# Nanobody variants against an F5/8 type C domain-containing protein

Target, an F5/8 type C domain-containing protein: MNLNIKTILKSAMAVTVLSAAVWAAAPTTESATAPLALNQAKANSNYTVVGQWWSPSAAATWPAVYVDLATGGQSLSISGQVAFFSHVNGSIKAIGSYSIRTVAKDISSVTASDWATATAVSSQGNGEWYAYDPVSHGNEAIEPLTVLVGNSTGVLYAVKLINFTNVGQQVVAGQLQVKADTNIEVKAL

Starting nanobody, numbered sequentially like the target: QVQLVESGGGLVQAGGSLRLSCAASGSIWTIIMMGWYRQAPGKQRELVAAIINMRGPVYGDFVKGRFTISRGNAKNTVYLQMNSLSVEDTAVYYCAALEEPAHDRYRHYWGQGTQVTVSS

Modelled complex:
């Protein structure tokens, strides 16, 4: 069964609510002019990008889920900074004026200065930011690896693939359909 | 490129069993799904069974319980055990693989097919 746009929006809204709750628990948004040594560092945000049903026989490309990395908001219409093709084997691409680069560092160690020397790429997907493990038969995030998202003014976000969850498969009218959710950690730079 | 070679088809009496095999060769590291489809004369290809990375088997509604798909020790071979066959199972059975070579693209590969004929 292909999920329609209405069902996808319901799933995206659920993820958005969860992300907002996590953000609301971190009161580190106070003024940057407060005593900096006493301010708590802004916590990273975890988002679940809700996968869309896709039939392997139907199209060469997955439906995109567009993400606003600042809020975790998700949309089937172009918005935010990145698109996810988050099915069994999810991938990330920058959209519009944004671009992505990679650095072989854990997200905890990434700073804005990494942007200049990071490797420019068009996307991260199968064999790039995750790999199939023939023992577990799972898709495992490549570590250490962080995706940097930026534009002409510089880097804005660091993104780490955590894992895939809610891995689904079904048969509708004789056609296989698949999906997966992509879990990411985001750090504002 | 991926090549798929099926074997194990043939003629069987109703109520009987067959075991199909499919071996993949070539650039197999980007394969994310292997499985079986079938096509009877004048009908569309339909899913019989598949194994997808990260998950176990999935079956078409018509074959659940009678057929079992399994992997060999390496990820490049799949088997289809077909039990309790009926004349309605007569079709060409195709091995299929789905490759994700990079990015947001997918590529299908099909074997040449193996005939399964169930006689009454």
């Amino acid at each position: 069964m292909n999920l329609n746009i209405k069902t996808i929006l319901k799933s995206a809204m659920a993820v958005t609510v969860l992300s907002a709750a996590v953000w609301a628990a971190a009161p580190t948004t106070e003024s940057a002019t407060a005593p900096l040594a006493l301010n708590q560092a802004k916590a990273n945000s975890n988002y679940t990008v809700v996968g869309q049903w896709w039939s392997p026989s139907a199209a060469a490309t997955w439906p995109a889920v567009y993400v606003d990395l600042a809020t975790g908001g998700q949309s089937l219409s172009i918005s935010g900074q990145v698109a996810f093709f988050s099915h069994v084997n999810g991938s990330i691409k920058a959209i519009g004026s944004y671009s992505i680069r990679t650095v072989a560092k854990d997200i905890s160690s990434v700073t804005a200065s990494d942007w200049a020397t990071a490797t420019a790429v068009s996307s991260q997907g199968n064999g790039e930011w995750y790999a199939y493990d023939p023992v577990s038969h799972g898709n495992e995030a490549i570590e250490p690896l962080t995706v940097l998202v930026g534009n002409s003014t510089g880097v804005l976000y660091a993104v780490k693939l955590i894992n895939f969850t809610n891995v689904g498969q079904q048969v509708v009218a004789g056609q296989l359909q698949v999906k997966a959710d992509t879990n990411i950690e985001v750090k504002a730079l | 490129q991926v090549q798929l070679v099926e074997s194990g088809g043939g003629l069987v009496q109703a109520g009987g069993s067959l075991r199909l095999s499919c071996a993949a060769s070539g650039s197999i590291w980007t394969i994310i799904m292997m499985g079986w489809y079938r096509q009877a004369p004048g009908k569309q290809r339909e899913l019989v069974a598949a194994i997808i990375n990260m998950r176990g088997p999935v079956y078409g509604d018509f074959v659940k319980g009678r057929f079992t798909i399994s992997r060999g020790n390496a990820k490049n071979t799949v088997y289809l055990q077909m039990n309790s066959l009926s004349v309605e199972d007569t079709a060409v059975y195709y091995c299929a693989a789905l490759e994700e070579p990079a990015h947001d693209r997918y590529r299908h590969y099909w074997g040449q097919g193996t005939q399964v004929t169930v006689s009454s």

All structures and binding changes here were predicted by a model, not measured.

## 1. p.Thr30Glu + p.Arg55Tyr

Relative to the starting design, this pair was predicted to bind about the same. In CDR2, Tyr55 kept arginine's contact with target Val167, left Gln169 and reached Gly168, Val178 and Lys179. Binder Glu100 lost its hydrogen bonds to target Asn89 and Tyr130, so gains and losses may have cancelled. Neither mutation was kept.

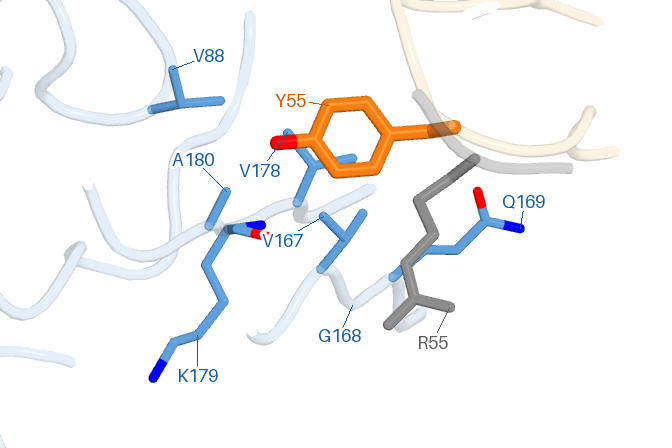
p.Arg55Tyr, with the old side chain gray, the new one orange, and target residues including Val167, Val178 and Lys179 blue. Each close-up shows one of several predicted models, with close polar atoms joined by dashes; the description keeps to bonds found in a majority of the models.

## 2. p.Ile52Thr + p.Tyr106Asp

Under these mutations, predicted affinity moved downward. Binder Ile52 had rested on target Leu176, and binder Tyr106 on target Trp54 and Trp62. The variant could not be placed reliably, so its contacts were unknown. Smaller, more polar side chains plausibly suited these hydrophobic surfaces less well.

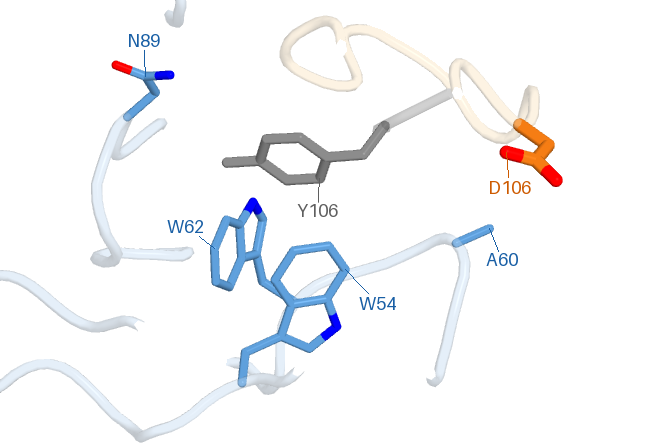
p.Tyr106Asp laid onto the earlier design's pose, near target Trp54, Ala60 and Trp62.

## 3. p.Arg55Phe + p.His103Leu

The model said this pair left the interface about as strong as before. Binder Phe55 traded target Gln169 for Val88, Val178 and Lys179, a largely nonpolar setting suited to a ring. In CDR3, His103 had only grazed the target, and leucine found no stable partner. The starting design remained the running best.

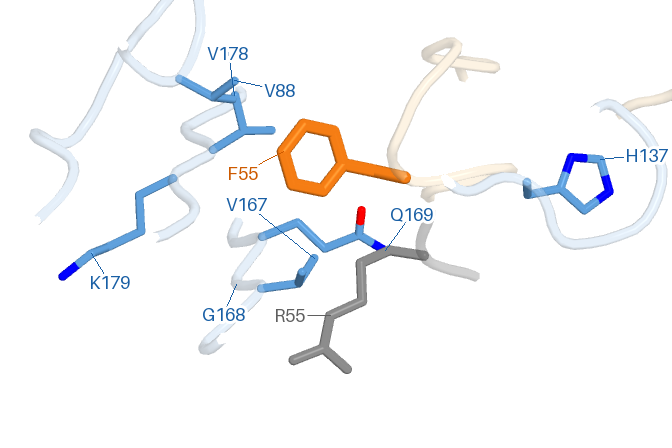
p.Arg55Phe among target Val88, Val167, Val178 and Lys179.

## 4. p.Glu100Thr + p.Tyr106Trp

Against the running best, these mutations were predicted to leave binding essentially unchanged. Binder Thr100 lost glutamate's hydrogen bonds to target Asn89 and Tyr130. Binder Trp106 lay against target Trp54, Ala60, Thr61 and Trp62 without tyrosine's hydrogen bonds. Broader packing may have offset the polar losses, but the pair was not kept.

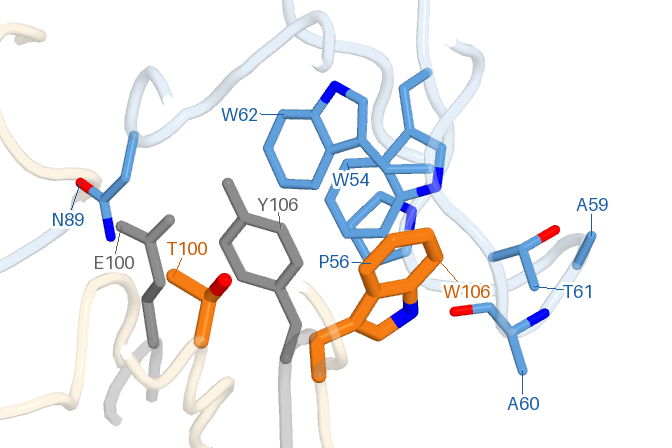
p.Glu100Thr + p.Tyr106Trp with target Trp54, Trp62 and Asn89.

## 5. p.Asn53Arg + p.Tyr106Arg

For this pair, the predicted binding verdict was unfavorable. Binder Asn53 had touched target Tyr132, while binder Tyr106 had covered target Trp54 and Trp62. No dependable pose emerged. Long, charged side chains may have fitted these sites poorly, though either mutation could have been responsible.

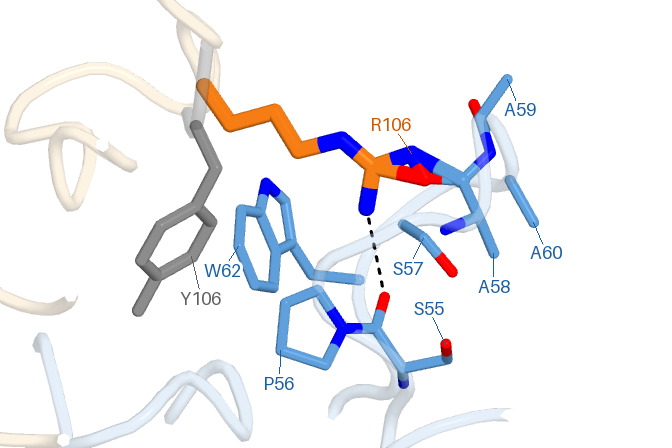
p.Tyr106Arg with target Pro56, Ala60 and Trp62.

## 6. p.Thr30Glu

Relative to the running best, p.Thr30Glu was predicted to bind better, and it was carried forward. In CDR1, Thr30 had brushed target Asn126, whereas glutamate made no consistent contact, so the contacts did not explain the gain. The result suggested that p.Arg55Tyr had masked this benefit in variant 1.

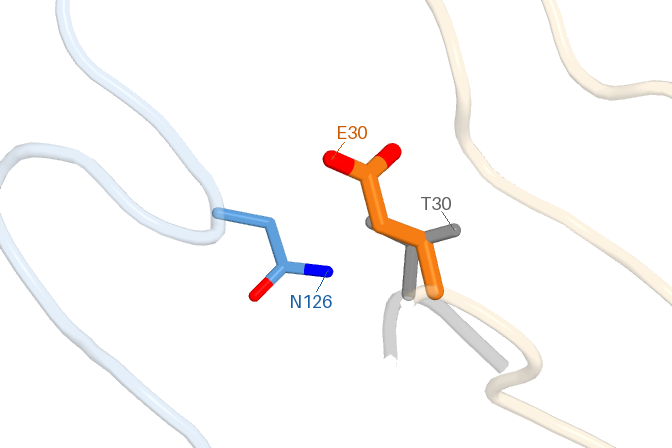
p.Thr30Glu beside target Asn126.

## 7. p.Tyr59Val + p.Asp104Asn

With these mutations, computed affinity fell. Binder residue 59 still skimmed target Val171, and binder residue 104 still lay against target Phe85. Elsewhere, binder Met54 and Gly56 lost their backbone hydrogen bonds to target His137 and Gln169, respectively. The cost may therefore have come indirectly, through a loosening of CDR2.

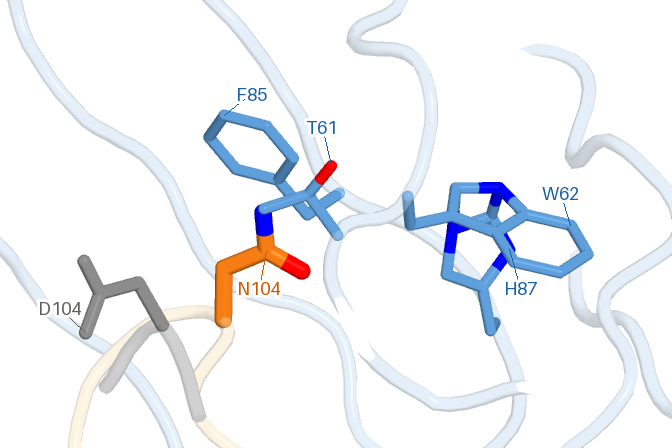
p.Asp104Asn near target Trp62, Phe85 and His87.

## 8. p.Gly56His

According to the model, p.Gly56His weakened the interface. The backbone of binder Gly56 had hydrogen-bonded to target Gln169, which histidine only grazed. The nanobody shifted, losing its packing against target Tyr132 and its backbone bond to His137. A bulky ring was probably hard to accommodate here in the earlier pose.

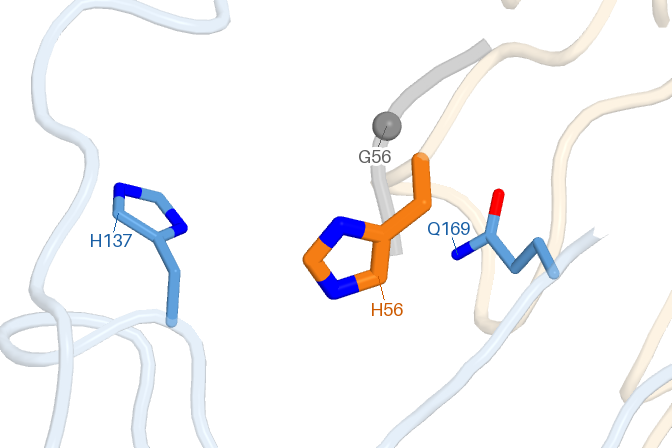
p.Gly56His near target His137 and Gln169, with the old binder laid onto the new pose.

## 9. p.Ile52Met + p.Met54Gly

Against the running best, this pair was predicted to make a better binder, and both mutations were kept. Binder Met52 reached target Val178, where isoleucine had touched Leu176. Binder Gly54 gave up methionine's packing around target Phe164 and Val167 but retained the backbone bond to His137, while binder Asn53 gained a backbone bond to target Asn139. Methionine's reach or glycine's flexibility may have seated the loop better; their contributions were not separated.

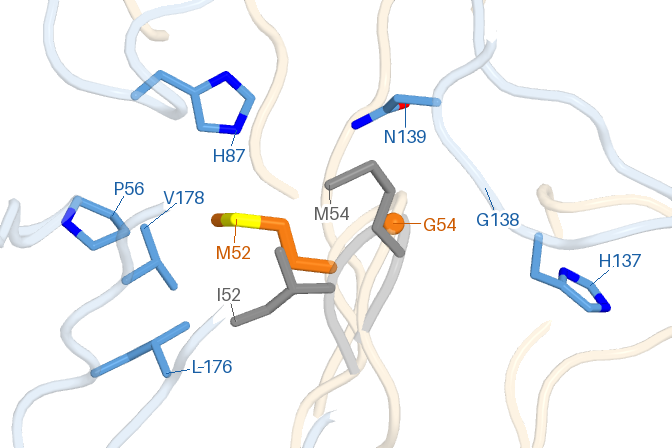
p.Ile52Met + p.Met54Gly with target His137, Asn139, Leu176 and Val178.

## 10. p.Glu30Lys

For p.Glu30Lys, the computed binding verdict was neutral. In the running best, binder Glu30 now hydrogen-bonded to target Asn126, whereas lysine had no lasting partner. Tolerance of the charge reversal suggested that neither this bond nor the negative charge mattered much. Glutamate stayed.

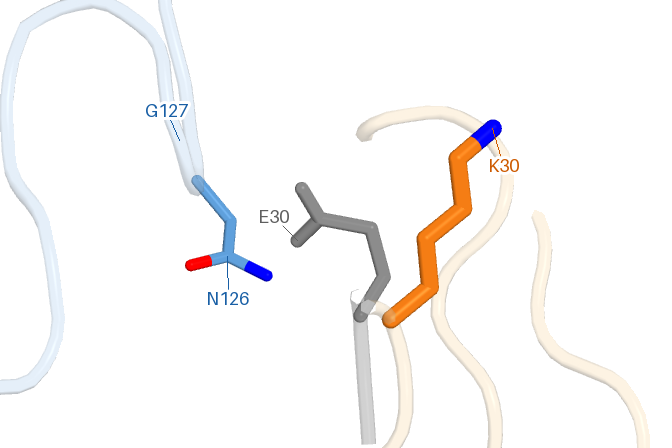
p.Glu30Lys beside target Asn126 and Gly127.

## 11. p.Ile32Val + p.Val58Glu

Compared with the running best, this variant was predicted to bind about as well. Binder Val32 settled against target His87, which isoleucine had scarcely reached. Binder Glu58 retained target Gln169 and Leu176 and added Val171, perhaps because its methylene groups could stand in for valine. Neither mutation was carried forward.

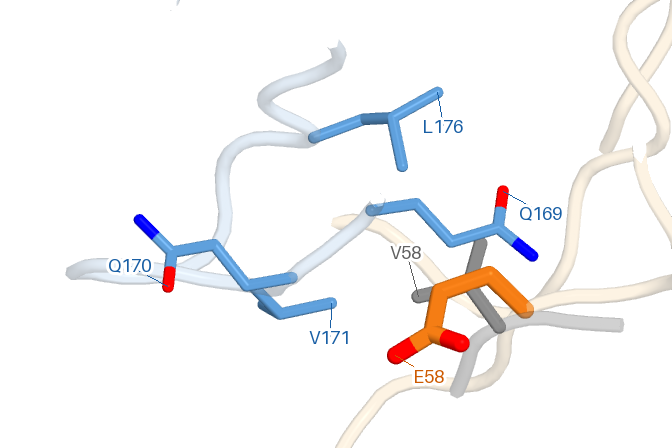
p.Val58Glu with target Gln169, Val171 and Leu176.

## 12. p.Arg55Tyr + p.Gly56Lys

Under this pair, predicted affinity hardly moved, and the running best stood. Binder Arg55 had hydrogen-bonded to the backbone of target Gly168 and Lys179; tyrosine packed against both and bonded to target His87 and His137 instead. Binder Lys56 lost glycine's bond to target Gln169, a loss that tyrosine's contacts may have balanced.

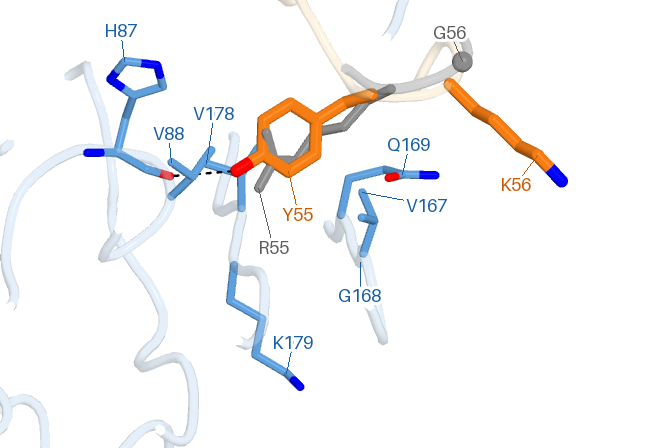
p.Arg55Tyr + p.Gly56Lys with target His87, Gly168, Gln169 and Lys179.

## 13. p.Gly54Tyr

The model indicated that p.Gly54Tyr weakened the interface. Binder Tyr54 kept the backbone bond to target His137, added packing from Gly138 and Asn139 to Phe164 and Val167, and hydrogen-bonded to the Phe164 backbone. However, binder Asn53 lost its backbone bond to target Asn139. The seating of the loop seemed to matter more than filling the space beside it.

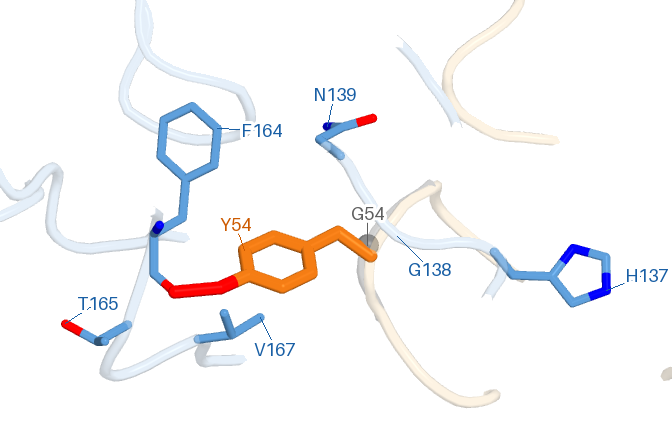
p.Gly54Tyr among target His137, Asn139, Phe164 and Val167.

## 14. p.Asn53Val + p.Asp104Leu

Against the running best, these mutations were predicted to give a poorer binder. Binder Val53 still touched target Tyr132 but lacked the backbone bond to Asn139. Binder Leu104 packed against target Trp62 and Phe85, where aspartate had made little contact. Valine's branching near the backbone may have strained CDR2, though the pairing left the cause open.

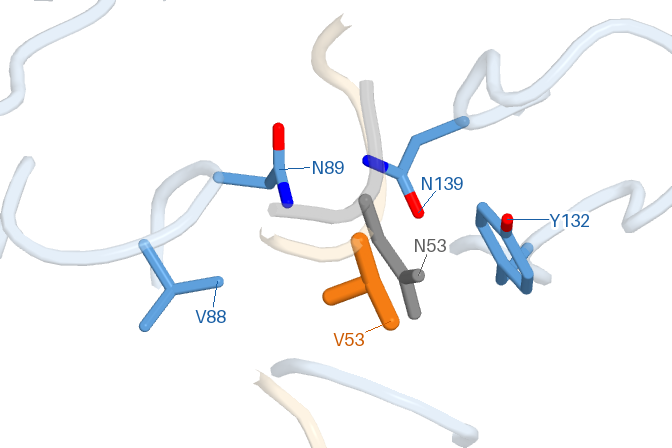
p.Asn53Val near target Tyr132 and Asn139.

## 15. p.His108Leu

For p.His108Leu, the modelled binding verdict was favorable, and the variant became the running best. In CDR3, His108 had leaned on target Pro56, whereas leucine met neighboring Ser57. An aliphatic side chain may have fitted this target loop better and cost less to bury than a polar ring.

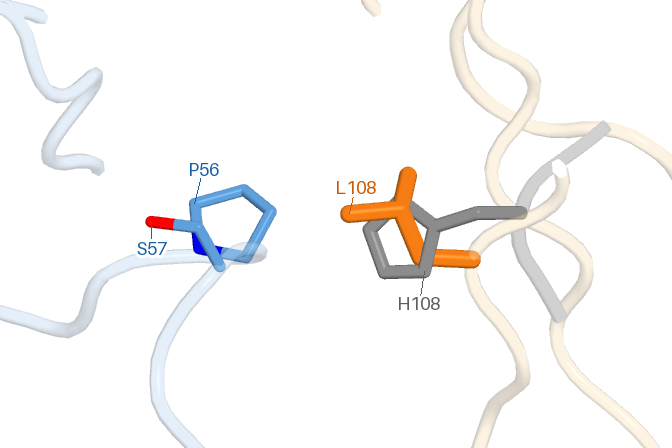
p.His108Leu beside target Pro56 and Ser57.

## 16. p.Ile32Thr + p.Tyr106Pro

Relative to the running best, this pair was predicted to bind better, and both mutations were kept. Binder residue 32 stayed at the fringe, near target Asn126. Binder Pro106 preserved the packing against target Trp54 and Trp62, in keeping with proline's liking for aromatic faces. Binder Glu100 and Ala102 gained backbone hydrogen bonds to target Asn126 and Ser123, respectively. Proline may have stiffened CDR3 in a useful shape, but neither mutation was tested alone.

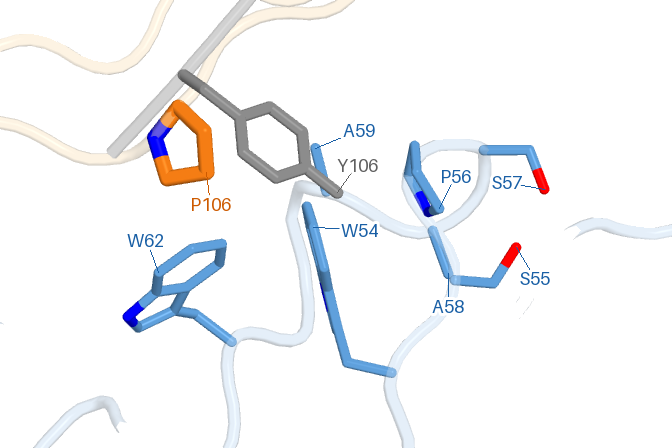
p.Tyr106Pro with target Trp54, Pro56 and Trp62.

## 17. p.Asn53Ile

Under p.Asn53Ile, predicted affinity dropped sharply. Binder Ile53 still lay against target Tyr132, but its neighbor Gly54 lost the backbone bond to target His137. As in variant 14, a beta-branched residue here coincided with a lost backbone bond, suggesting that it distorted the loop.

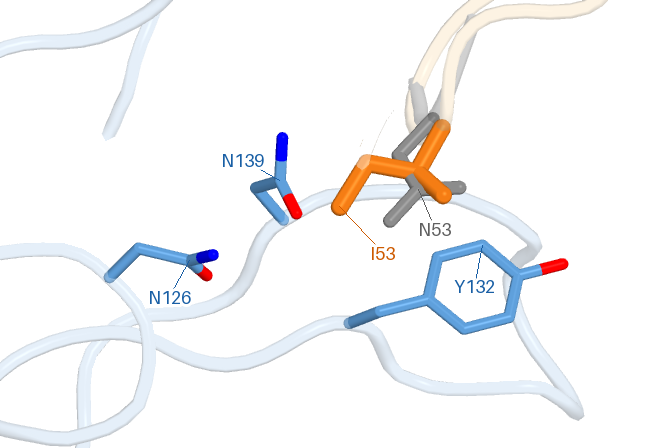
p.Asn53Ile near target Asn126, Tyr132 and Asn139.

## 18. p.Thr32Glu + p.Arg55Ile

The model said this pair weakened the interface. Binder Glu32 gained a hydrogen bond to target Asn126. Binder Ile55 kept arginine's packing and formed a backbone bond with target His137, but its nonpolar side chain could not bond to Gly168 or Lys179. Binder Gly56, Glu100 and Ala102 also lost backbone bonds to the target, and these losses plausibly outweighed the gains.

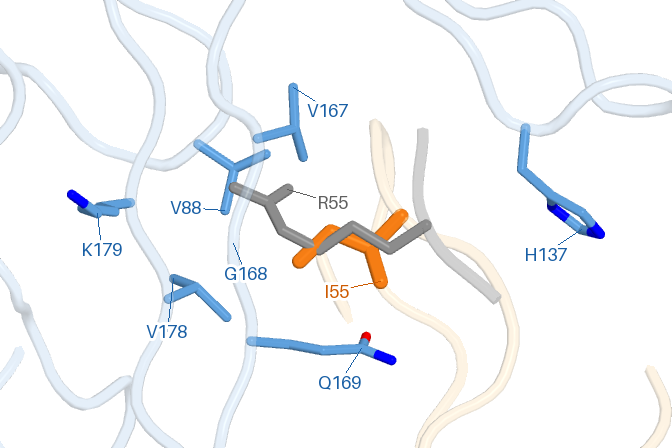
p.Arg55Ile with target His137, Val167, Gln169 and Val178.

## The best design and what the target favored

Variant 16 was the best overall and was predicted to bind far better than the start. It carried p.Thr30Glu + p.Ile32Thr + p.Ile52Met + p.Met54Gly + p.Tyr106Pro + p.His108Leu, and its interface was modelled with confidence.

Final sequence: QVQLVESGGGLVQAGGSLRLSCAASGSIWEITMMGWYRQAPGKQRELVAAIMNGRGPVYGDFVKGRFTISRGNAKNTVYLQMNSLSVEDTAVYYCAALEEPAHDRPRLYWGQGTQVTVSS

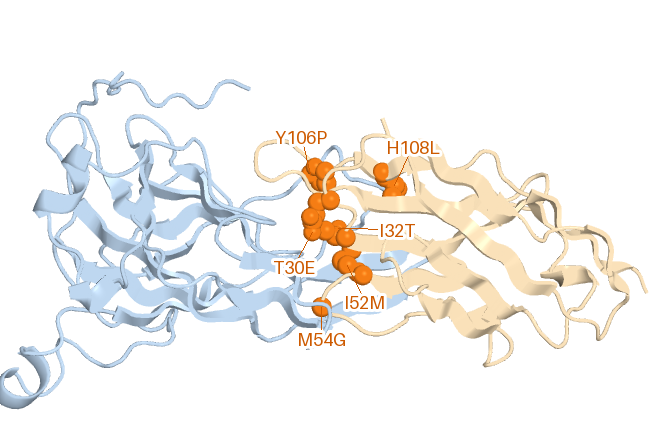
The whole final complex, with the target pale blue, the binder pale orange and side chains that differ from the start as orange spheres.

The predictions favored a CDR2 held to the target's strands by its backbone, with binder Gly54 bonded to target His137 and binder Gly56 to target Gln169. Around these, binder Met52 and Val58 supplied nonpolar packing against target Val178 and Leu176, and binder Asn53 sat on target Tyr132. Binder position 55 suited a large side chain reaching target Val167 and Val178: arginine was retained, and aromatic rings were tolerated in paired mutations.

In CDR3, the predictions favored an uncharged ring at binder position 106 against target Trp54 and Trp62, with proline in the best design, and leucine at 108 against target Ser57. Binder Glu100, Ala102 and His103 added hydrogen bonds along target Ser122 to Glu128. At binder position 30, glutamate outperformed threonine for unclear reasons, and lysine did about as well as glutamate.

In the binder, the predictions argued against replacing Asn53, especially with isoleucine, and against bulky rings at 54 or 56. Charged residues at 106 also fared poorly, though only paired mutations tested them. Extra side-chain packing generally did not pay when it came at the cost of the CDR2 backbone's hydrogen bonds.